# Nanobody substitutions against Burkholderia N-formylglutamate amidohydrolase

The target is N-formylglutamate amidohydrolase from Burkholderia.

Target sequence: MYDEDGGQIYRGDGPILVAAPHVGTAIPDELLALRAWHAVRQVRVDPGGTRLQEAAVARGMSCIAARMHPCVIDVNMAADHQSLASELGRSALCRPHSPAGENLYGGVAQPSEVEVARRVRRYWTPYHETLAGELKRLRDLHGDVLLVVPHASSRLSPFQYLSGASDCNVGTNRGASCDKLLVNTLTKSVQRGGRSWVVNGKLADSFAAQHYGRPAAGIHVVELEVAGKWRDACETAPAVASIASEFDALLGRLLDALSTLAHADGA

Starting nanobody, numbered sequentially along the chain: EVQLQASGGGLVQAGGSLRLSCAASRSIGNAKATGWYRQAPGKQRELVASIRSVGDTNYPDSVKGRFAISRDNAENTVYLQMNSLKPEDTAVYYCNTKDFLDEEFWGQGTQVTVSS

Predicted complex (target, then binder):
């Protein structure tokens, strides 16, 4: 297991990589000296991402997980995104508010530009170097690779949105990051589990799909938010076994669909 | 996909200075590296400056101490400050960016001519 500033990695041999940017819990000691960060430490960040990662590891699939709590730095945001200019915190690289709405920096300032650059250098860049390296390795082995990015960024904002009846939000960079067969397989699997879904609503512009999605070159990216009742089920002990089976089936169906993409029309 | 536009070339006397600009259609702060290359007639394209996402810069000995690369993330622009120019610096200058998948994207070149 690779355990560096960029996160933890498990290297499998299959063509699916799960990258979980919001499962990290590490908070630097200097931030824990600030009272607001104690409440942040108690927040469950992405239980859906945790369950998906567990299912992927059980199948011998590659996984990367961010070490840092996403309020410290959200590695699924653009590195130059101006969190200091963000008025609502919904698109923040370094979030100014806790999920409960408490100001994390005393109300006066977000981290300085120098501190943000330091966090990018220490956490963001190594995470993306590791992620890109594994994507390239798997694409070289298999021709087509699927990156699945679970995240819960809407749960980290004090300005939570009603997702309507949606249990599942899917991002494909407005259709540019992933072959349609894989997207359809994902939504059908979610619907078969009795879960509602939306494609390219609030996740239409998510970073990993934009940055890594190269389906014509064999790199497919889908972003996935486990929300609503689906998220609730991921948190309860009585549902853990059925949730594990549900994510295993999802990954199996995606793997089957991915295997059919090796074809000559790209020649 | 990143679109790059290089500008700022021209004719300059030996010992003079020029500043090249490379405007990007998307954020360059998310790239693995951004750099400047040059190609003189009959020669291979060569690196003259690069800047990594972490801010590290790299220069070949032929320009070290005379050229400086910098980045303005707010303007999505990379600059090459060229000082103490020599006739052998005459070339077409190209900017490029490399993503974390090592894909390279190139701008059109801008001509720099240094008269003796």
């Amino acid at each position: 297991m690779y355990d560096e500033d960029g996160g933890q990695i498990y290297r499998g041999d299959g063509p699916i990589l799960v990258a979980a940017p919001h499962v990290g819990t590490a908070i630097p000691d200097e931030l824990l000296a600030l009272r607001a960060w104690h409440a942040v430490r108690q927040v469950r960040v992405d239980p859906g991402g945790t369950r998906l990662q567990e299912a992927a590891v059980a199948r011998g699939m590659s996984c990367i997980a961010a070490r840092m709590h996403p309020c410290v730095i959200d590695v699924n945001m653009a590195a130059d995104h101006q969190s200091l200019a963000s008025e609502l915190g919904r698109s923040a690289l370094c979030r100014p508010h806790s999920p409960a709405g408490e100001n994390l920096y005393g109300g006066v300032a977000q981290p300085s530009e120098v501190e943000v650059a330091r966090r990018v250098r220490r956490y963001w860049t190594p995470y993306h170097e590791t992620l890109a390296g594994e994507l390239k390795r798997l694409r070289d082995l298999h021709g087509d690779v699927l990156l699945v990015v679970p995240h819960a960024s809407s749960r980290l904002s004090p300005f939570q949105y009603l997702s309507g009846a949606s249990d599942c939000n899917v991002g494909t960079n407005r259709g540019a990051s992933c072959d349609k067969l894989l997207v359809n397989t994902l939504t059908k699997s979610v619907q078969r589990g009795g879960r509602s879904w939306v494609v390219n609503g609030k996740l239409a512009d998510s970073f990993a799909a934009q940055h890594y999605g190269r389906p014509a070159a064999g790199i497919h990216v889908v972003e996935l938010e486990v929300a609503g009742k689906w998220r609730d089920a991921c948190e309860t002990a009585p549902a853990v076994a059925s949730i594990a089976s549900e994510f295993d089936a999802l990954l199996g169906r995606l793997l089957d669909a991915l295997s059919t993409l090796a074809h000559a029309d790209g020649a | 996909e990143v679109q790059l536009q290089a500008s700022g070339g021209g004719l300059v006397q030996a010992g003079g200075s020029l500043r090249l600009s490379c405007a990007a259609s998307r954020s360059i702060g998310n790239a693995k590296a951004t750099g400047w290359y040059r190609q003189a007639p009959g020669k291979q394209r060569e690196l003259v400056a690069s800047i990594r996402s972490v801010g590290d810069t790299n220069y070949p000995d032929s320009v070290k101490g005379r050229f400086a690369i910098s980045r303005d993330n707010a303007e999505n622009t990379v600059y090459l400050q060229m000082n103490s120019l020599k006739p052998e610096d005459t070339a077409v200058y190209y900017c490029n960016t490399k993503d974390f998948l090592d894909e390279e994207f190139w701008g059109q070149g801008t001509q720099v001519t240094v008269s003796s």

All structures and binding changes here are computed predictions, not measurements.

## Mutant 1: F100S

Binder Phe100, in CDR3, lies against target Trp124, His128, Glu129 and His211. The predicted effect of F100S on binding is unfavorable, so the starting design remains the parent sequence, the best so far. Ser100 cannot be placed reliably. Serine is probably too small and polar to cover this largely aromatic patch.

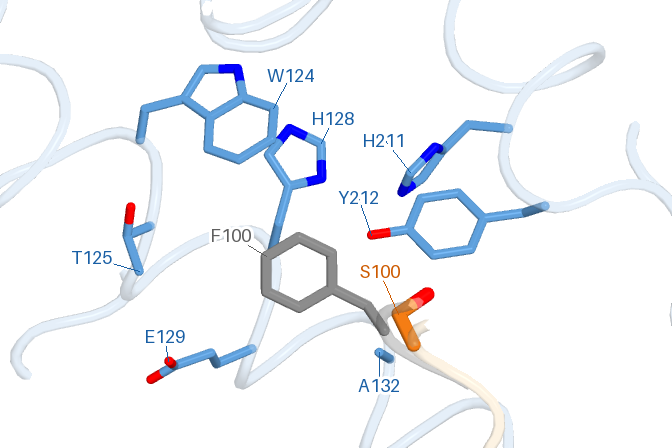
F100S near target Trp124, His128 and His211, with the old side chain gray, the new one orange and target residues blue. Throughout, dashed lines are the polar contacts of just the one model drawn; the description keeps to bonds found in a majority of the models.

## Mutant 2: N30Y/L101F

In CDR1, binder Asn30 touches target Ala78 and Phe207 and hydrogen-bonds to Asp80 and the Ala79 backbone. In CDR3, Leu101 nestles among target Ala132, Leu135, Tyr212, Arg214 and Ile219. The N30Y/L101F mutant is predicted to associate less readily than the parent sequence and is dropped. Its binding geometry is uncertain. Either ring may crowd its site, but their effects cannot be separated.

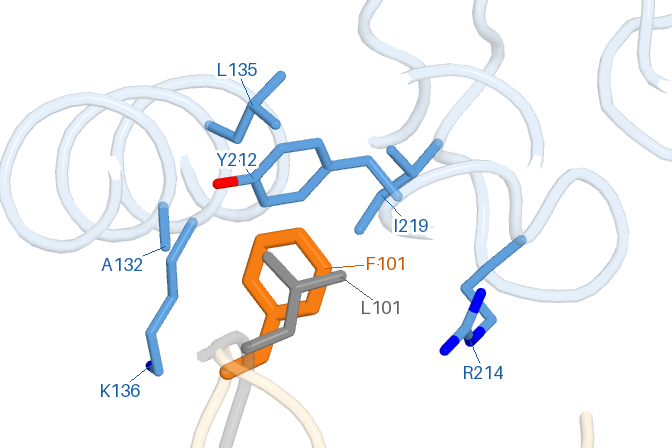
L101F among target Ala132, Leu135, Tyr212 and Ile219.

## Mutant 3: F100Y

F100Y adds a hydroxyl to the binder ring that meets target Trp124, His128, Glu129 and His211. The modeled grip on the target loosens, and Phe100 stays. No dependable contacts emerge for tyrosine. Since serine also does worse, this site may prefer a large side chain without a polar tip, which is costly to bury.

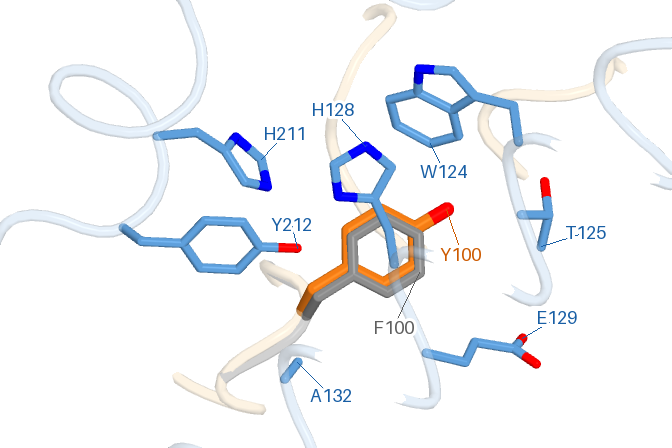
F100Y beside target Trp124, His128, Glu129 and His211.

## Mutant 4: D99V

Binder Asp99, in CDR3, forms a salt bridge with target Arg214. Modeling suggests that D99V loosens binding relative to the parent sequence, which is kept. Where valine settles is unclear, but it has no charge to pair with arginine, the likely cost.

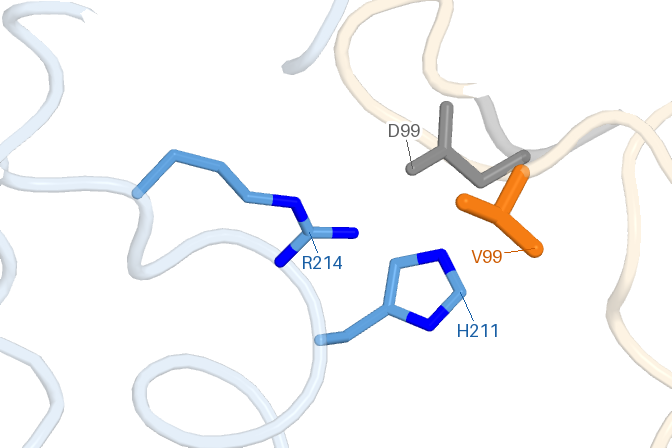
D99V overlaid on the parent's pose, near target His211 and Arg214.

## Mutant 5: L101I/F105I

Binder Leu101 occupies the patch around target Leu135 and Ile219, while Phe105, also in CDR3, makes no lasting target contact. With L101I/F105I introduced, predicted affinity falls, and neither is retained. The complex is too uncertain to assign contacts. Isoleucine branches closer to the backbone and may fit less well at 101, or losing Phe105 may disturb the loop.

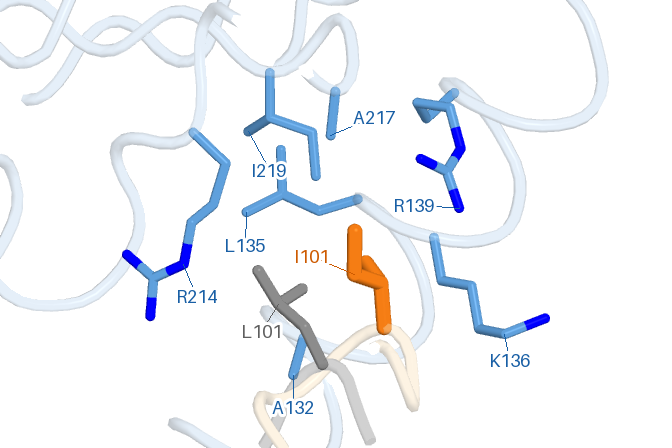
L101I near target Ala132, Leu135 and Ile219.

## Mutant 6: N30R/F100Y

Binder Asn30 hydrogen-bonds to target Ala79 and Asp80, and binder Phe100 rests on the aromatic patch around target Trp124. For N30R/F100Y, the computed binding verdict is unfavorable, leaving the parent sequence unchanged. Neither new side chain has a trustworthy position. F100Y alone already does worse and may explain this; arginine brings no rescue, despite the acidic Asp80 nearby.

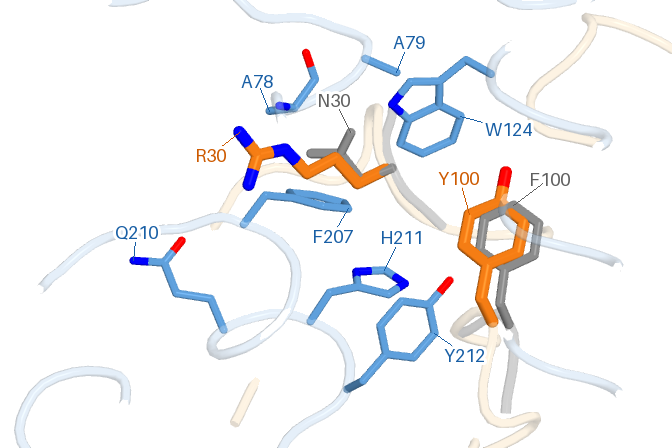
N30R/F100Y overlaid on the parent's pose, with target Ala78, Trp124, Phe207 and His211.

## Mutant 7: L101I/E103Y

Binder Leu101 and Glu103, both in CDR3, meet target Arg214, the first through packing and the second through a salt bridge. L101I/E103Y has an unfavorable predicted effect on binding and is discarded. The model settles on no convincing arrangement. Losing the charge pair could be responsible, as could the altered branching at 101.

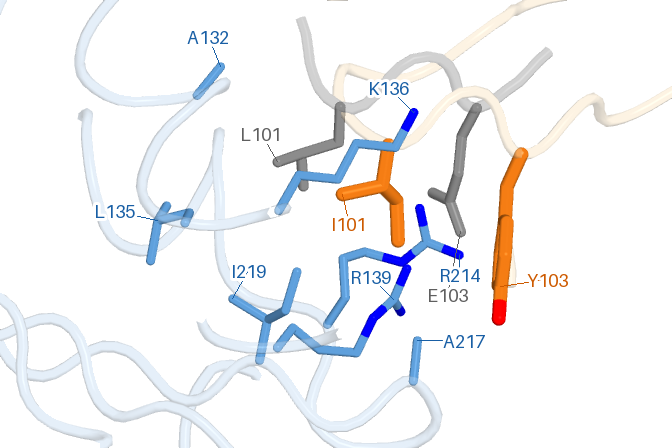
L101I/E103Y with target Leu135, Lys136, Arg214 and Ile219.

## Mutant 8: S27Y

Binder Ser27, in CDR1, hydrogen-bonds to target Asp80. The S27Y mutant is expected to bind less readily than the parent sequence, so serine remains. Tyrosine's contacts are unresolved. Its hydroxyl sits much farther from the backbone and probably cannot reproduce serine's bond.

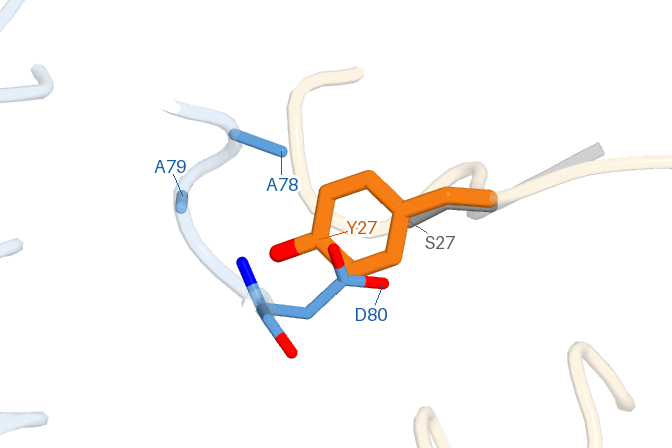
S27Y overlaid on the parent's pose, beside target Ala78, Ala79 and Asp80.

## Mutant 9: A31Y

Binder Ala31, in CDR1, has no persistent contact with the target. With A31Y the predicted grip tightens, and this mutant becomes the parent sequence. Tyr31 leans against target His211, and binder Phe100 gains contact with target Tyr212. The ring seems to span a gap that alanine cannot, extending the aromatic cluster.

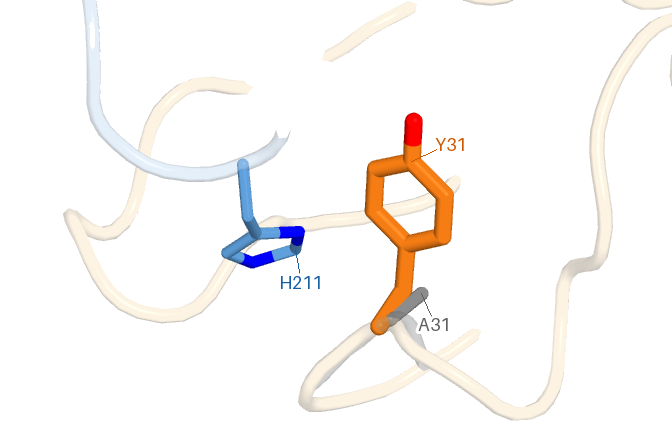
A31Y next to target His211.

## Mutant 10: G29I/E103D

Binder Gly29, in CDR1, only grazes target Ala79, while binder Glu103 pairs with target Arg214. The modeled complex suggests that G29I/E103D tightens binding, and both substitutions join A31Y in the parent sequence. Ile29 rests against target Ala79 and Asp80, and the shorter Asp103 keeps the salt bridge. The added packing is a plausible cause, although neither substitution is tested alone.

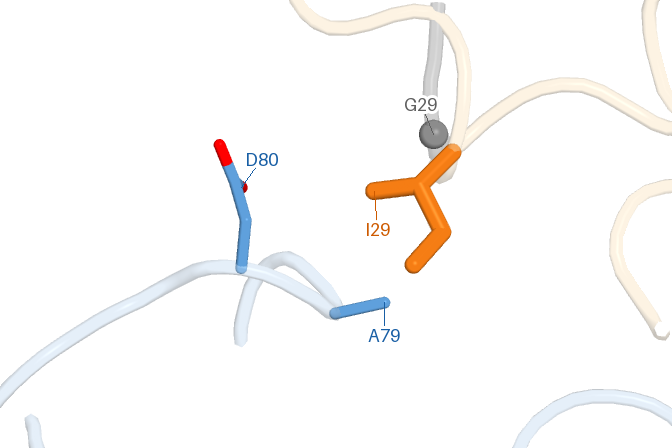
G29I beside target Ala79 and Asp80.

## Mutant 11: S53N

Binder Ser53, in CDR2, makes only marginal contact with target Thr125. With S53N introduced, computed affinity rises, and the substitution is carried forward. Asn53 hydrogen-bonds to Thr125, on a target helix. The amide probably supplies the reach serine lacks while adding little bulk.

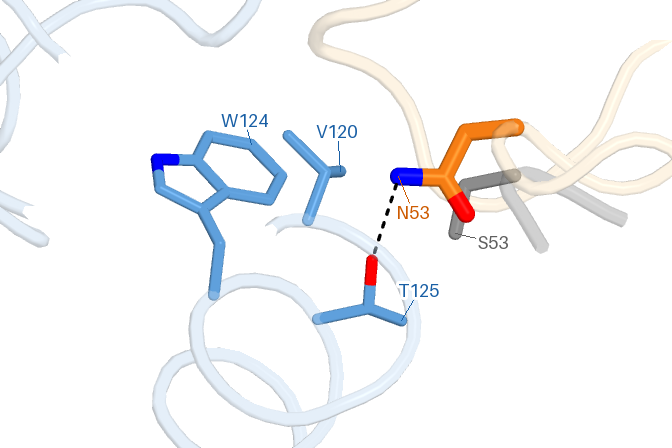
S53N near target Val120, Trp124 and Thr125.

## Mutant 12: I29M/L101R

Binder Ile29 covers target Ala79 and Asp80, and binder Leu101 now touches target Lys136 as well as its earlier partners. For I29M/L101R, the predicted binding verdict is strongly unfavorable, and the parent sequence stands. The new contacts cannot be read with confidence. Arginine would bring charge into a largely nonpolar site flanked by positive Lys136 and Arg214, a likely penalty, though Met29 may contribute.

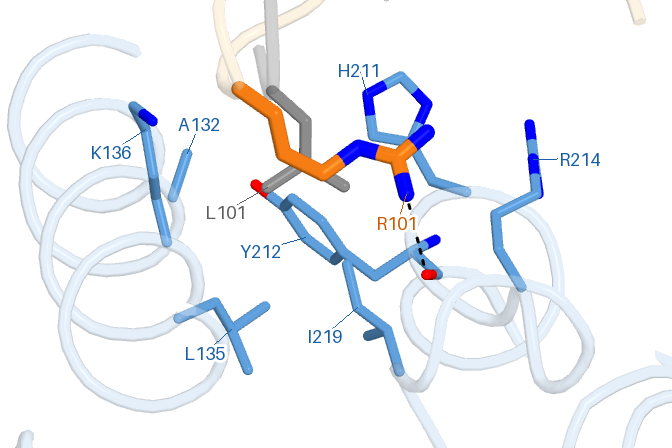
L101R among target Leu135, Lys136, Arg214 and Ile219.

## Mutant 13: L101S

L101S alone shortens the binder side chain lodged among target Ala132, Leu135, Lys136, Tyr212, Arg214 and Ile219. Its computed effect on binding is very unfavorable, so leucine is kept. No reliable bound structure results. Serine presumably leaves the hydrophobic surface uncovered, which points to Leu101 as an anchor.

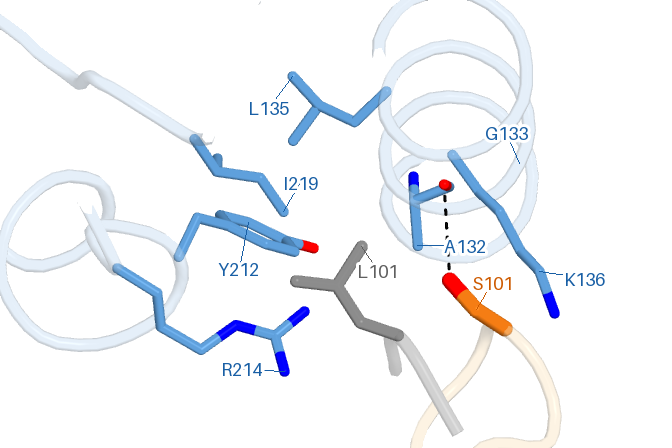
L101S with target Ala132, Leu135, Tyr212 and Ile219.

## Mutant 14: N53F

Binder Asn53 holds the hydrogen bond to target Thr125. The N53F mutant is predicted to associate far less readily than the parent sequence and is set aside.

Phe53 touches target Ala79, Val120, Trp124 and Thr125, but the hydrogen bond is gone. Elsewhere, binder Ile29 leaves target Ala79, binder Arg52 loses its salt bridge to target Glu129, and binder Val54 loses its backbone hydrogen bond to target Arg121. The bulky ring appears to win its own contacts by displacing its neighbors.

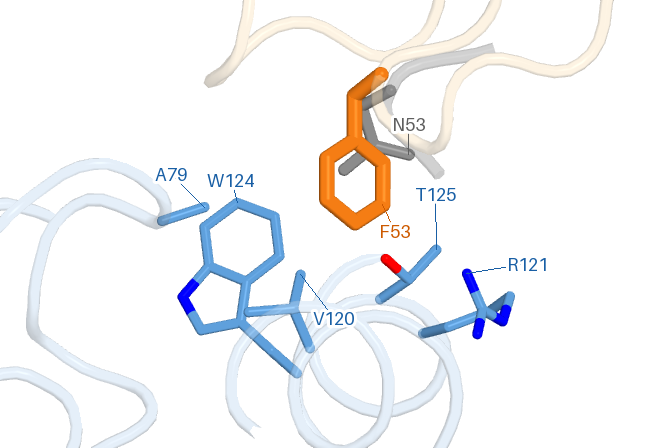
N53F amid target Ala79, Val120, Arg121, Trp124 and Thr125.

## Mutant 15: N30Q/D99P

Binder Asn30 hydrogen-bonds to target Asp80 and the Ala79 backbone, and binder Asp99 pairs with target Arg214. With N30Q/D99P the modeled grip loosens greatly, and neither substitution is adopted.

Gln30 still touches target Ala78 and Phe207 but lacks the hydrogen bonds, and Pro99 exchanges the salt bridge for contact with target His211. Binder Arg26 gains a hydrogen bond to target Gln210, while binder Asp102 and Asp103 press against target Lys136 and Arg214, respectively. These gains apparently cannot offset the lost polar interactions, and proline may also strain CDR3. Each substitution's share is unknown.

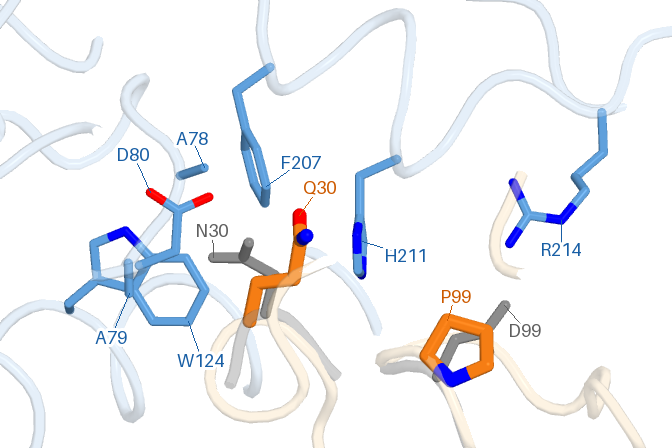
N30Q/D99P with target Ala79, Asp80, Phe207, His211 and Arg214.

## Final design: G29I/A31Y/S53N/E103D

The best design overall is mutant 11, predicted to bind far better than the start, with a confidently modeled interface.

Final sequence: EVQLQASGGGLVQAGGSLRLSCAASRSIINYKATGWYRQAPGKQRELVASIRNVGDTNYPDSVKGRFAISRDNAENTVYLQMNSLKPEDTAVYYCNTKDFLDDEFWGQGTQVTVSS

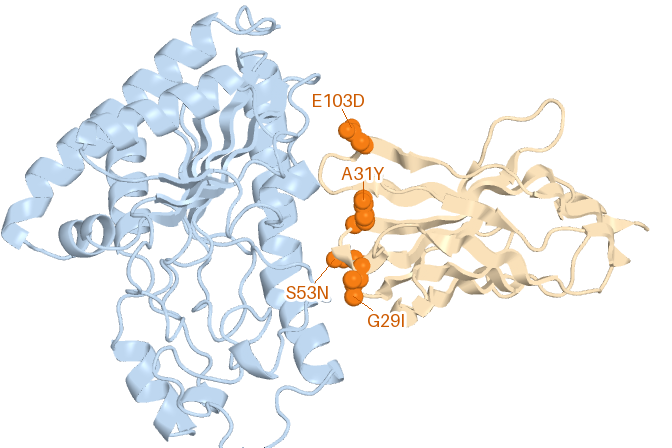
The final complex, with the target pale blue, the binder pale orange and the G29I/A31Y/S53N/E103D side chains as orange spheres.

## What this target wants from a binder

The predictions favor a nonpolar CDR3 center flanked by acids. Binder Phe100 suits the aromatic patch of target Trp124, His128, His211 and Tyr212, and binder Leu101 suits the site around target Leu135 and Ile219. Acidic side chains at binder positions 99 and 103 pair with target Arg214, and one at 102 with target Lys136.

In CDR1, they favor short hydrogen-bonding residues, Ser27 and Asn30, against the target's Ala78 to Asp80 loop. There is room for larger side chains where contact is sparse: Tyr31 reaches target His211, and Ile29, introduced together with Asp103, covers the loop. In CDR2, a compact polar Asn53 suits target Thr125, while binder Arg52 engages target Glu129 and binder Val54 and Asp56 engage target Arg121.

The predictions argue against serine or tyrosine at binder position 100, serine at 101, losing the acid at 99, and bulky rings at 27 or 53. Other replacements of Leu101, and all those tried at Asn30, do worse too, but only appear in pairs. New packing is a poor trade here when it costs existing hydrogen bonds and salt bridges.